# Editing a minibinder against an AraC-type DNA-binding protein

The target is an AraC-type DNA-binding protein from Rhodobacterales, possibly a single domain of it. The modelled binding site combines the target's N-terminal segment with helices and loops much farther along its chain.

Target sequence: MTLFPEIRVVPFARLTQGGRWRAEAMRSYSAPQLLWITKGQGRITVAGVTRGYGAHNAIYIPAHTMHSFEMTGQVYGSAVVFSGVPDLDLPETPHHLRIRDGQVQVELVTLLDALERELAGRKPGAQRAIRHYAGLVSVWLDRQIAVAEDAVPAPDSARRLAAGFAALVEKEFRGPKSVSDYAADLGVTATHLTRICNQTCGRTASDLLSERKISEARRLLADTRAPIKDIAGALGYASPAYFTRAFQARTGQTPRGFRRET

The starting design, an 82-residue minibinder: DEDEELARRTAYELLRTKLLAMLASPDNDKEKVLSLLESALKKAEEDSDDDSEFQKAYRERARSAIEATKKGDWKDSLWRFG

Structure prediction before any mutation:
């Protein structure tokens, strides 16, 4: 929840509190985040592009970027959530960095430890210190991006199309647009768009759209007492009946059953 | 106390979701956004005894969104709500 815009450092164990779906659903935040993995492995999908991750991966996700975080067993690390810091020059595109230099790893860990201590403490000037440490994390990130850009080619046209679709979905998934409508906005056929989404993230275009809608439905069902019909209308479903069928098809539960269980 | 937190979260999330849905609708306009925001703020102010940090932030965010919407920056202000 972003009503209180403040910087946070969140251990991955806390991301699954209240169910694994909270980490693995196709979601977005209104604030940018940096994931730092220290142990474990899995796959992450960011803006329609799936990549494997392991230890000492740093993964930057901009605000309003849909992503899902798949864990193969236990995964250790933390997320820095950059809320309320609009003056930081954080990147506008995702970056997935594999940090092989142990000294570079220690530099980030040192900054994250200092940031966590200020967040936990009540020392004079803590809020100013928190912003400065977040600034130093952003500088660390910029430096690592620069090193990586010298070694890594620009994204191909498939990844650019997938990211374009993901951006439109994130902006408009609550509305009535079909996959055909999104494809038309992007200047491609629905068949081509689905082929590209399968290539970049192993999902159809329809799967990505449905996953994003149902992820938001789960969050509203679990975290609020909003009437189910209001949730259905707000997510662009023609009726509560359509919403119930779509929710059940994707989750195996009715909206009411899911809410009762959580 | 958990019931109060749930009610506050529900009000915020419903407002947020409705505003973001308006951005996705071909029928969105400034006056509908203002009407929704002003109605939400009025309801939040009727419970003026609720001085929790959540409610203070919610009212402040709604006031800021109303002001930005009047200035013509309503699409950007809705993203800040999300």
């Amino acid at each position: 929840m972003t009503l209180f815009p403040e910087i946070r450092v969140v251990p991955f164990a806390r991301l699954t509190q209240g169910g694994r779906w909270r980490a693995e659903a196709m979601r977005s935040y209104s604030a940018p985040q940096l994931l730092w993995i220290t142990k474990g492995q899995g796959r992450i999908t960011v803006a329609g592009v799936t990549r494997g991750y392991g230890a000492h991966n740093a993964i930057y996700i901009p605000a309003h970027t849909m992503h899902s975080f798949e864990m193969t067993g236990q995964v250790y690390g933390s997320a820095v959530v950059f809320s309320g810091v609009p003056d930081l020059d954080l990147p506008e595109t995702p970056h997935h960095l594999r940090i092989r230099d142990g000294q570079v790893q220690v530099e980030l860990v040192t900054l994250l430890d200092a940031l966590e201590r200020e967040l936990a403490g009540r020392k004079p000037g803590a809020q100013r210190a928190i912003r400065h440490y977040a600034g130093l994390v952003s500088v660390w990130l910029d430096r690592q991006i620069a090193v990586a850009e010298d070694a890594v080619p620009a994204p191909d046209s498939a990844r650019r199309l997938a990211a374009g679709f993901a951006a439109l979905v994130e902006k408009e998934f609550r509305g009535p647009k079909s996959v055909s409508d999104y494809a038309a906005d992007l200047g491609v056929t629905a068949t081509h768009l689905t082929r590209i989404c399968n290539q970049t993230c192993g999902r159809t275009a329809s799967d990505l759209l449905s996953e994003r809608k149902i992820s938001e439905a789960r969050r509203l069902l679990a975290d609020t007492r909003a009437p189910i019909k209001d949730i259905a209308g707000a997510l662009g479903y023609a009726s509560p009946a359509y919403f119930t069928r779509a929710f059940q098809a994707r989750t195996g539960q009715t909206p009411r059953g899911f809410r009762r269980e959580t | 106390d958990e019931d109060e937190e749930l009610a506050r979260r529900t009000a915020y999330e419903l407002l947020r979701t409705k505003l973001l849905a308006m951005l996705a609708s071909p029928d969105n306009d400034k006056e509908k956004v203002l009407s929704l925001l002003e109605s939400a703020l009025k309801k939040a102010e009727e419970d003026s005894d609720d001085d929790s940090e959540f409610q203070k932030a919610y009212r402040e965010r709604a006031r800021s969104a109303i002001e930005a919407t009047k200035k013509g920056d309503w699409k950007d202000s809705l993203w800040r709500f999300g």

Every structure and effect on binding here is computed rather than measured, and is best read as a plausible guess. Each trial makes one edit to the working design, the best binder so far, and is compared with it.

## Helix 3 and the target's N-terminus

Does A57→E leave predicted binding better or worse? Neither; it looks about equal, and the edit is not kept. In the binder's helix 3, A57 rests against target L3 and F4. Glutamate keeps those contacts, while binder R61 stops packing against L3. The position seems to accept a charge without profiting from it.

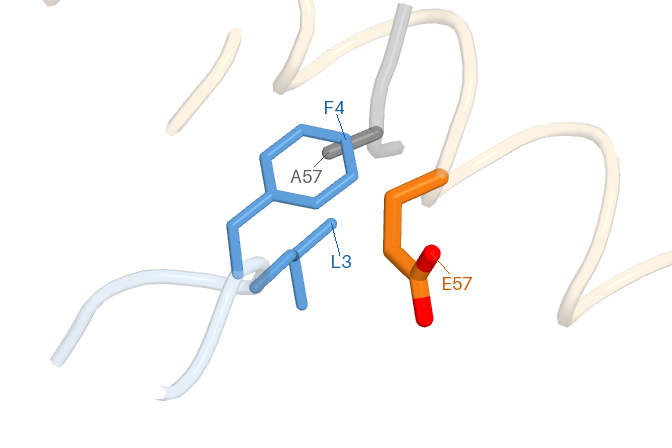
A57→E beside target L3 and F4, with the old side chain in gray, the new one in orange and the target's residues in blue. Dashes in these pictures mark polar contacts in a single prediction; some don't hold up in repeat predictions, and the text doesn't count them.

Does F54→Y compromise binding? Yes, it is predicted to, so phenylalanine stays. Binder F54 lies against target M1, L3 and F4, all hydrophobic. Tyrosine loses M1, and the backbone hydrogen bond from binder G82 to target S30 also disappears. The added hydroxyl may be a poor match for this oily patch.

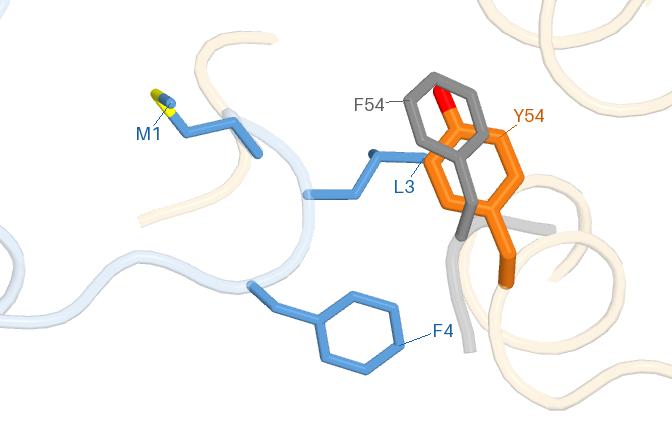
F54→Y with target M1, L3 and F4.

Is binding better after A57→Y? Not better; it is predicted to be about the same, and alanine stays. Tyrosine shifts the contact from target L3 and F4 to F4 and P5. Elsewhere, binder A21 reaches target A234 and binder W79 hydrogen-bonds to the backbone of target K171, while binder R61 loses its packing against L3. The gains and losses may cancel.

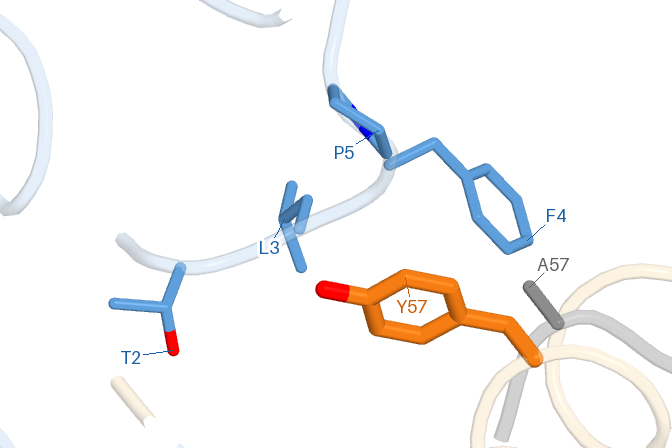
A57→Y with target T2, L3, F4 and P5.

## Helix 1 and the surface facing it

If R16→Y is introduced, is binding predicted to drop? Yes, and the edit is set aside. Binder R16 forms a salt bridge with target E216, despite lying near the like charges of target R174 and R219. Tyrosine leans on target M1 instead, and the bond from binder G82 to target S30 is lost. The salt bridge may be worth more than relief from repulsion.

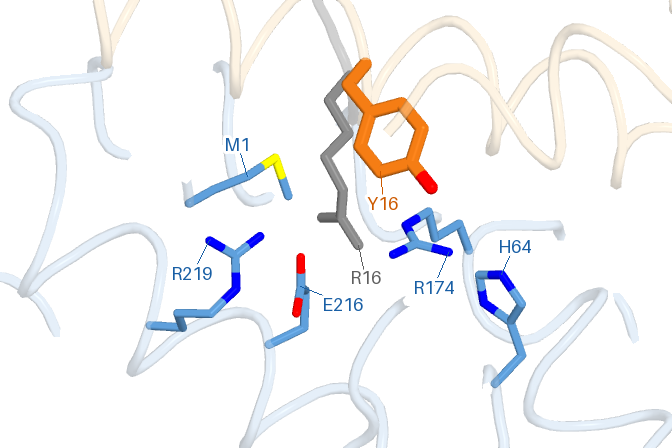
R16→Y with target M1, H64, R174, E216 and R219.

Does binding drop in the T10→I variant? Yes, the prediction falls steeply, so threonine stays. Binder T10 nestles against target loop residues T224, R225 and A226 and hydrogen-bonds to the backbone of R225. Isoleucine is bulkier and has no hydroxyl for that bond. Either could be the cause, but the variant cannot be placed reliably on the target.

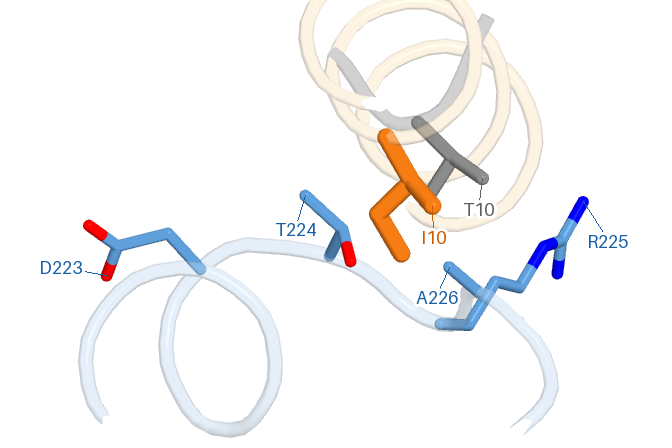
T10→I laid onto the earlier design's pose, with target D223, T224, R225 and A226.

Is R16→P an improvement? No, it is a large regression in predicted binding and is discarded. No trustworthy arrangement of the complex emerges. Proline cannot replace the salt bridge to target E216, and because it lacks a backbone amide hydrogen, it probably disrupts helix 1 too.

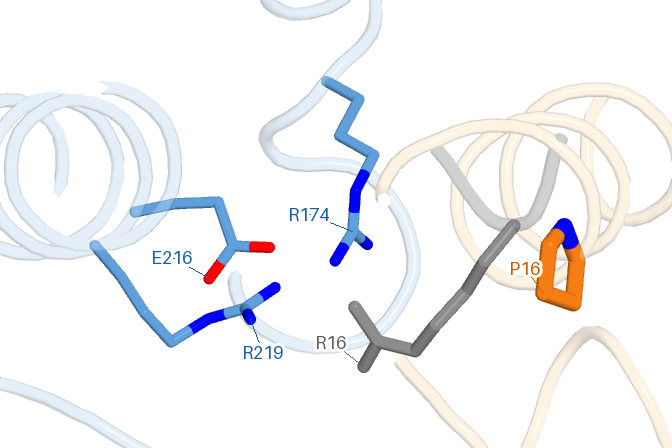
R16→P laid onto the earlier design's pose, with target R174, E216 and R219.

Does L20→D leave binding better or worse? Far worse, by prediction, so leucine remains. Binder L20 lies against target R174. Aspartate might seem a natural partner for arginine, yet the variant finds no convincing docked position. Leucine may be covering the hydrocarbon part of the arginine side chain, which a short, charged residue would do poorly.

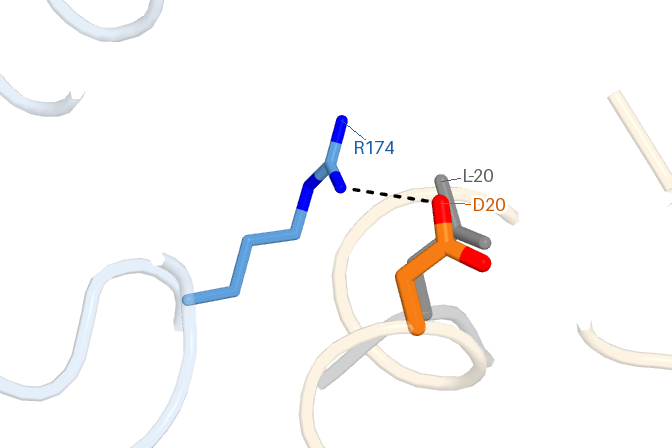
L20→D beside target R174.

Does L14→Q compromise binding? Yes, predicted binding suffers badly, and the edit is dropped. Binder L14 touches target A226, and so does glutamine, so the contacts alone do not explain the loss. One possibility is the cost of shielding a polar amide from water against a nonpolar surface.

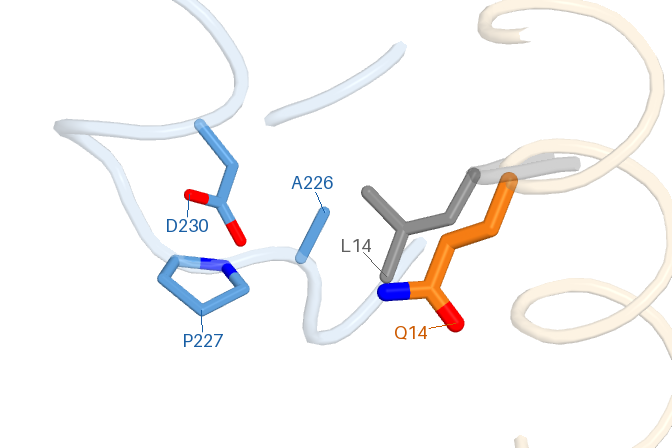
L14→Q with target A226, P227 and D230.

Is binding better after L6→F, or not? Not better; the prediction is essentially unchanged, and leucine stays. Binder L6 sits against target T224 and R225, and phenylalanine extends that contact to D223. Either hydrophobic side chain appears to cover this loop adequately.

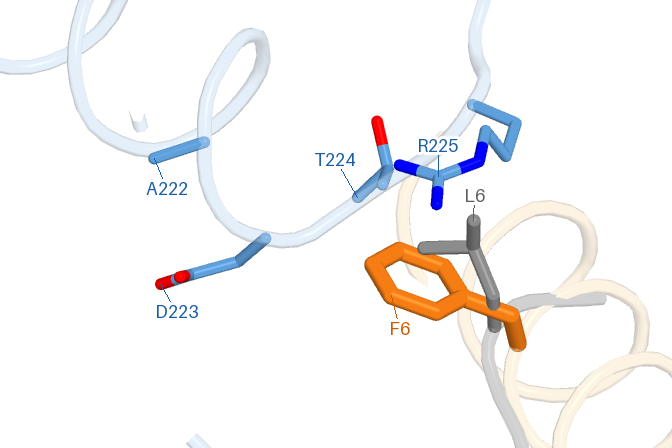
L6→F with target A222, D223, T224 and R225.

Suppose E13→V is introduced: is binding expected to drop? Yes, it is, so glutamate is retained. Binder E13 forms a salt bridge with target R219 and touches T224. Valine keeps T224 and adds target L220, while binder A21 reaches target A234. However, the bridge to R219 disappears, as does the one between binder R16 and target E216. The new packing apparently cannot repay the lost charge pairing.

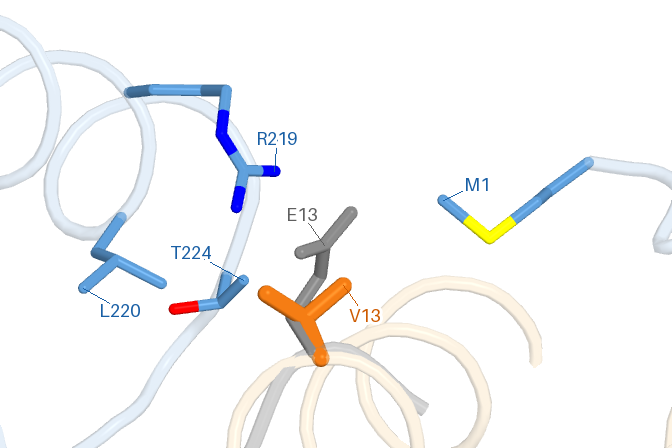
E13→V with target M1, R219, L220 and T224.

Does binding drop with L6→D? Yes, it drops sharply in the prediction, and the edit is not kept. Aspartate gains a salt bridge to target R225 but gives up leucine's contact with T224. Binder R9 also stops packing against target D223, and binder G82 loses its bond to target S30. Since phenylalanine is tolerated here, hydrophobic coverage seems to matter more than a complementary charge.

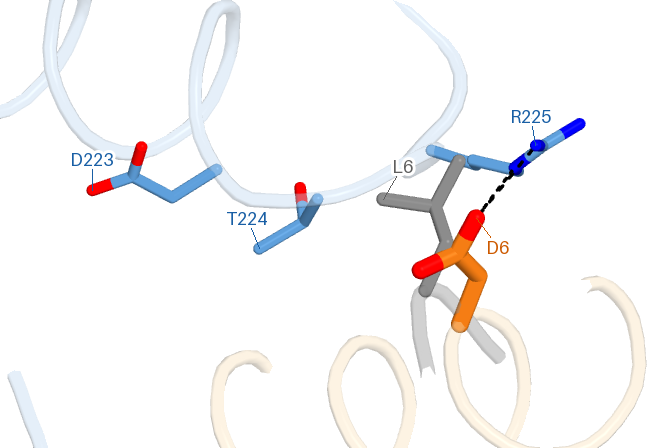
L6→D with target D223, T224 and R225.

Does R16→E represent an improvement? No, modelled binding is far worse, so arginine stays. Glutamate makes no lasting contact with the target: the bridge to E216 is gone, as is the bond from binder G82 to target S30. Although target R174 and R219 are nearby, E216 may repel the new negative charge.

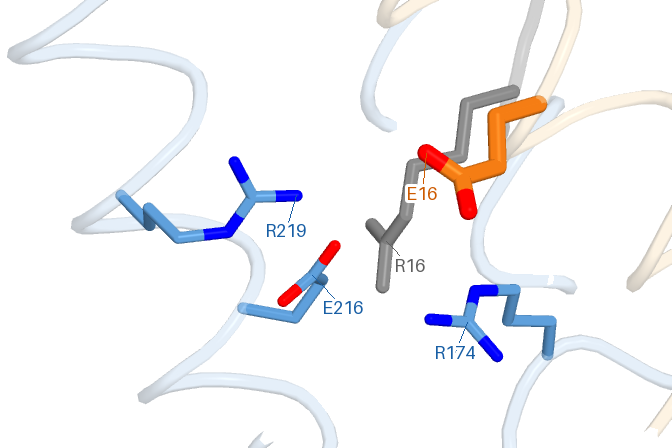
R16→E with target R174, E216 and R219.

Does T17→A leave binding better or worse? Better, by prediction, and the edit joins the working design. Binder T17 presses against target A234, whereas alanine only grazes R174, L220 and A234. No new firm contact explains the gain. Alanine favors helices more than threonine does, and its small size may let helix 1 settle more comfortably.

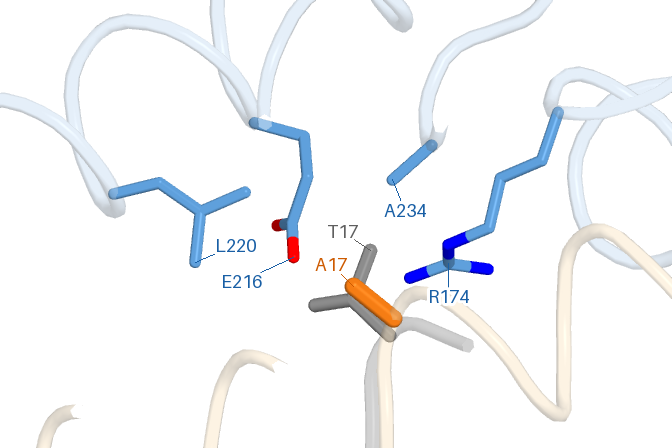
T17→A with target R174, E216, L220 and A234.

## The binder's C-terminus and the interface rim

Does G82→N compromise binding? It doesn't; it is predicted to strengthen it, and is carried forward alongside T17→A. In the working design that carries A17, the backbone of binder G82 hydrogen-bonds to target T2. Asparagine rests against target H64 instead. Having a side chain may give the end of the binder a better foothold.

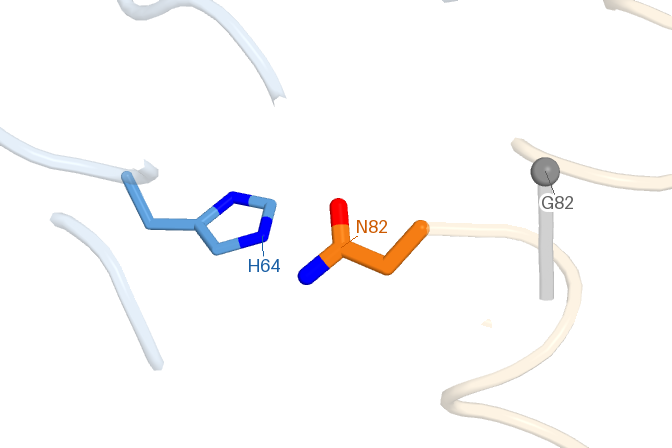
G82→N beside target H64, with the old binder laid onto the new pose.

Is binding better after S25→D? No, it is predicted to be worse, and serine stays. Both residues merely brush target P176 from a binder loop, so the local contacts say little. Elsewhere, binder R61 loses its hydrogen bond to the backbone of target T2, which suggests an indirect effect on how the binder sits.

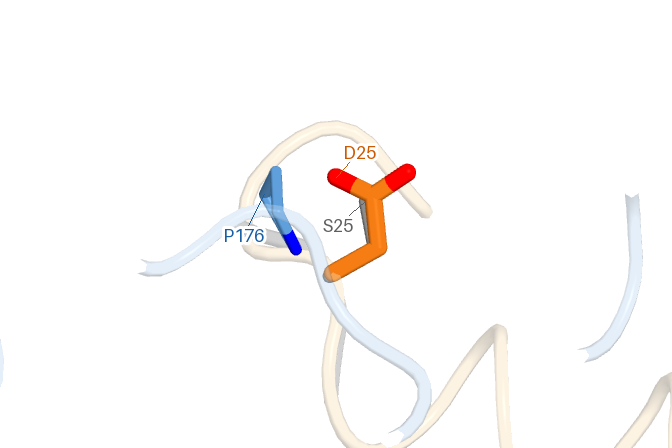
S25→D beside target P176.

If A7→E is introduced, is binding predicted to drop? Yes, so alanine remains. Binder A7, in helix 1, only skims target R225, and glutamate forms no stable contact despite its opposite charge. Binder L14 also comes away from target A226, and binder R61 loses its bond to target T2. The longer, charged side chain may disturb the fit.

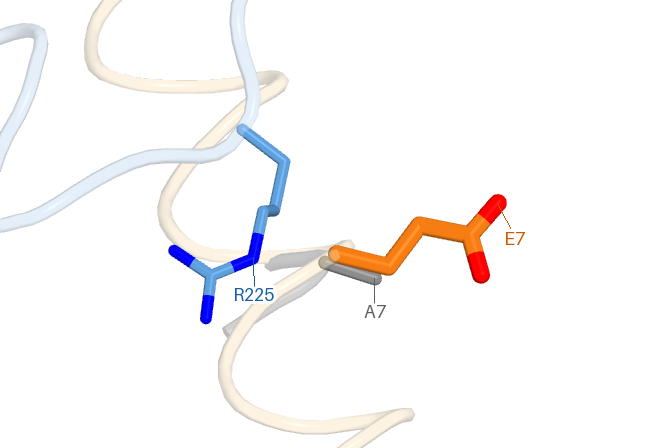
A7→E beside target R225.

## The whole interface

The best design overall is T17→A/G82→N. It is predicted to bind far better than the starting design, and its interface is modelled with confidence.

Final sequence: DEDEELARRTAYELLRAKLLAMLASPDNDKEKVLSLLESALKKAEEDSDDDSEFQKAYRERARSAIEATKKGDWKDSLWRFN

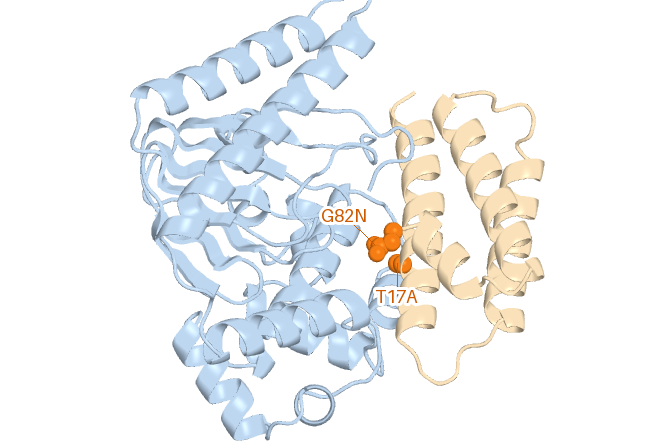
The final complex, with the target in pale blue, the binder in pale orange and the side chains from T17→A/G82→N as orange spheres.

What does this target want from a binder? The predictions favor an interface carried mainly by helix 1. Against the target loop from T224 to A226, they favor leucine or phenylalanine at binder position 6, a hydrogen-bonding threonine at 10 and leucine at 14. Binder E13 and R16 supply opposite charges for target R219 and E216, respectively. Alanine is preferred to threonine at binder position 17, and leucine at 20 covers target R174.

In helix 3, the predictions favor binder F54 against the target's hydrophobic N-terminus, while position 57 accepts alanine, glutamate or tyrosine. At the binder's C-terminus, asparagine beside target H64 is preferred to glycine.

The predictions argue against putting polar residues in place of the interface leucines, removing the hydroxyl at binder position 10, adding one at 54, breaking the salt bridges or placing proline within helix 1. A nearby target arginine is not reason enough to add an acidic residue, since doing so at binder position 6, 7, 16 or 20 weakens predicted binding.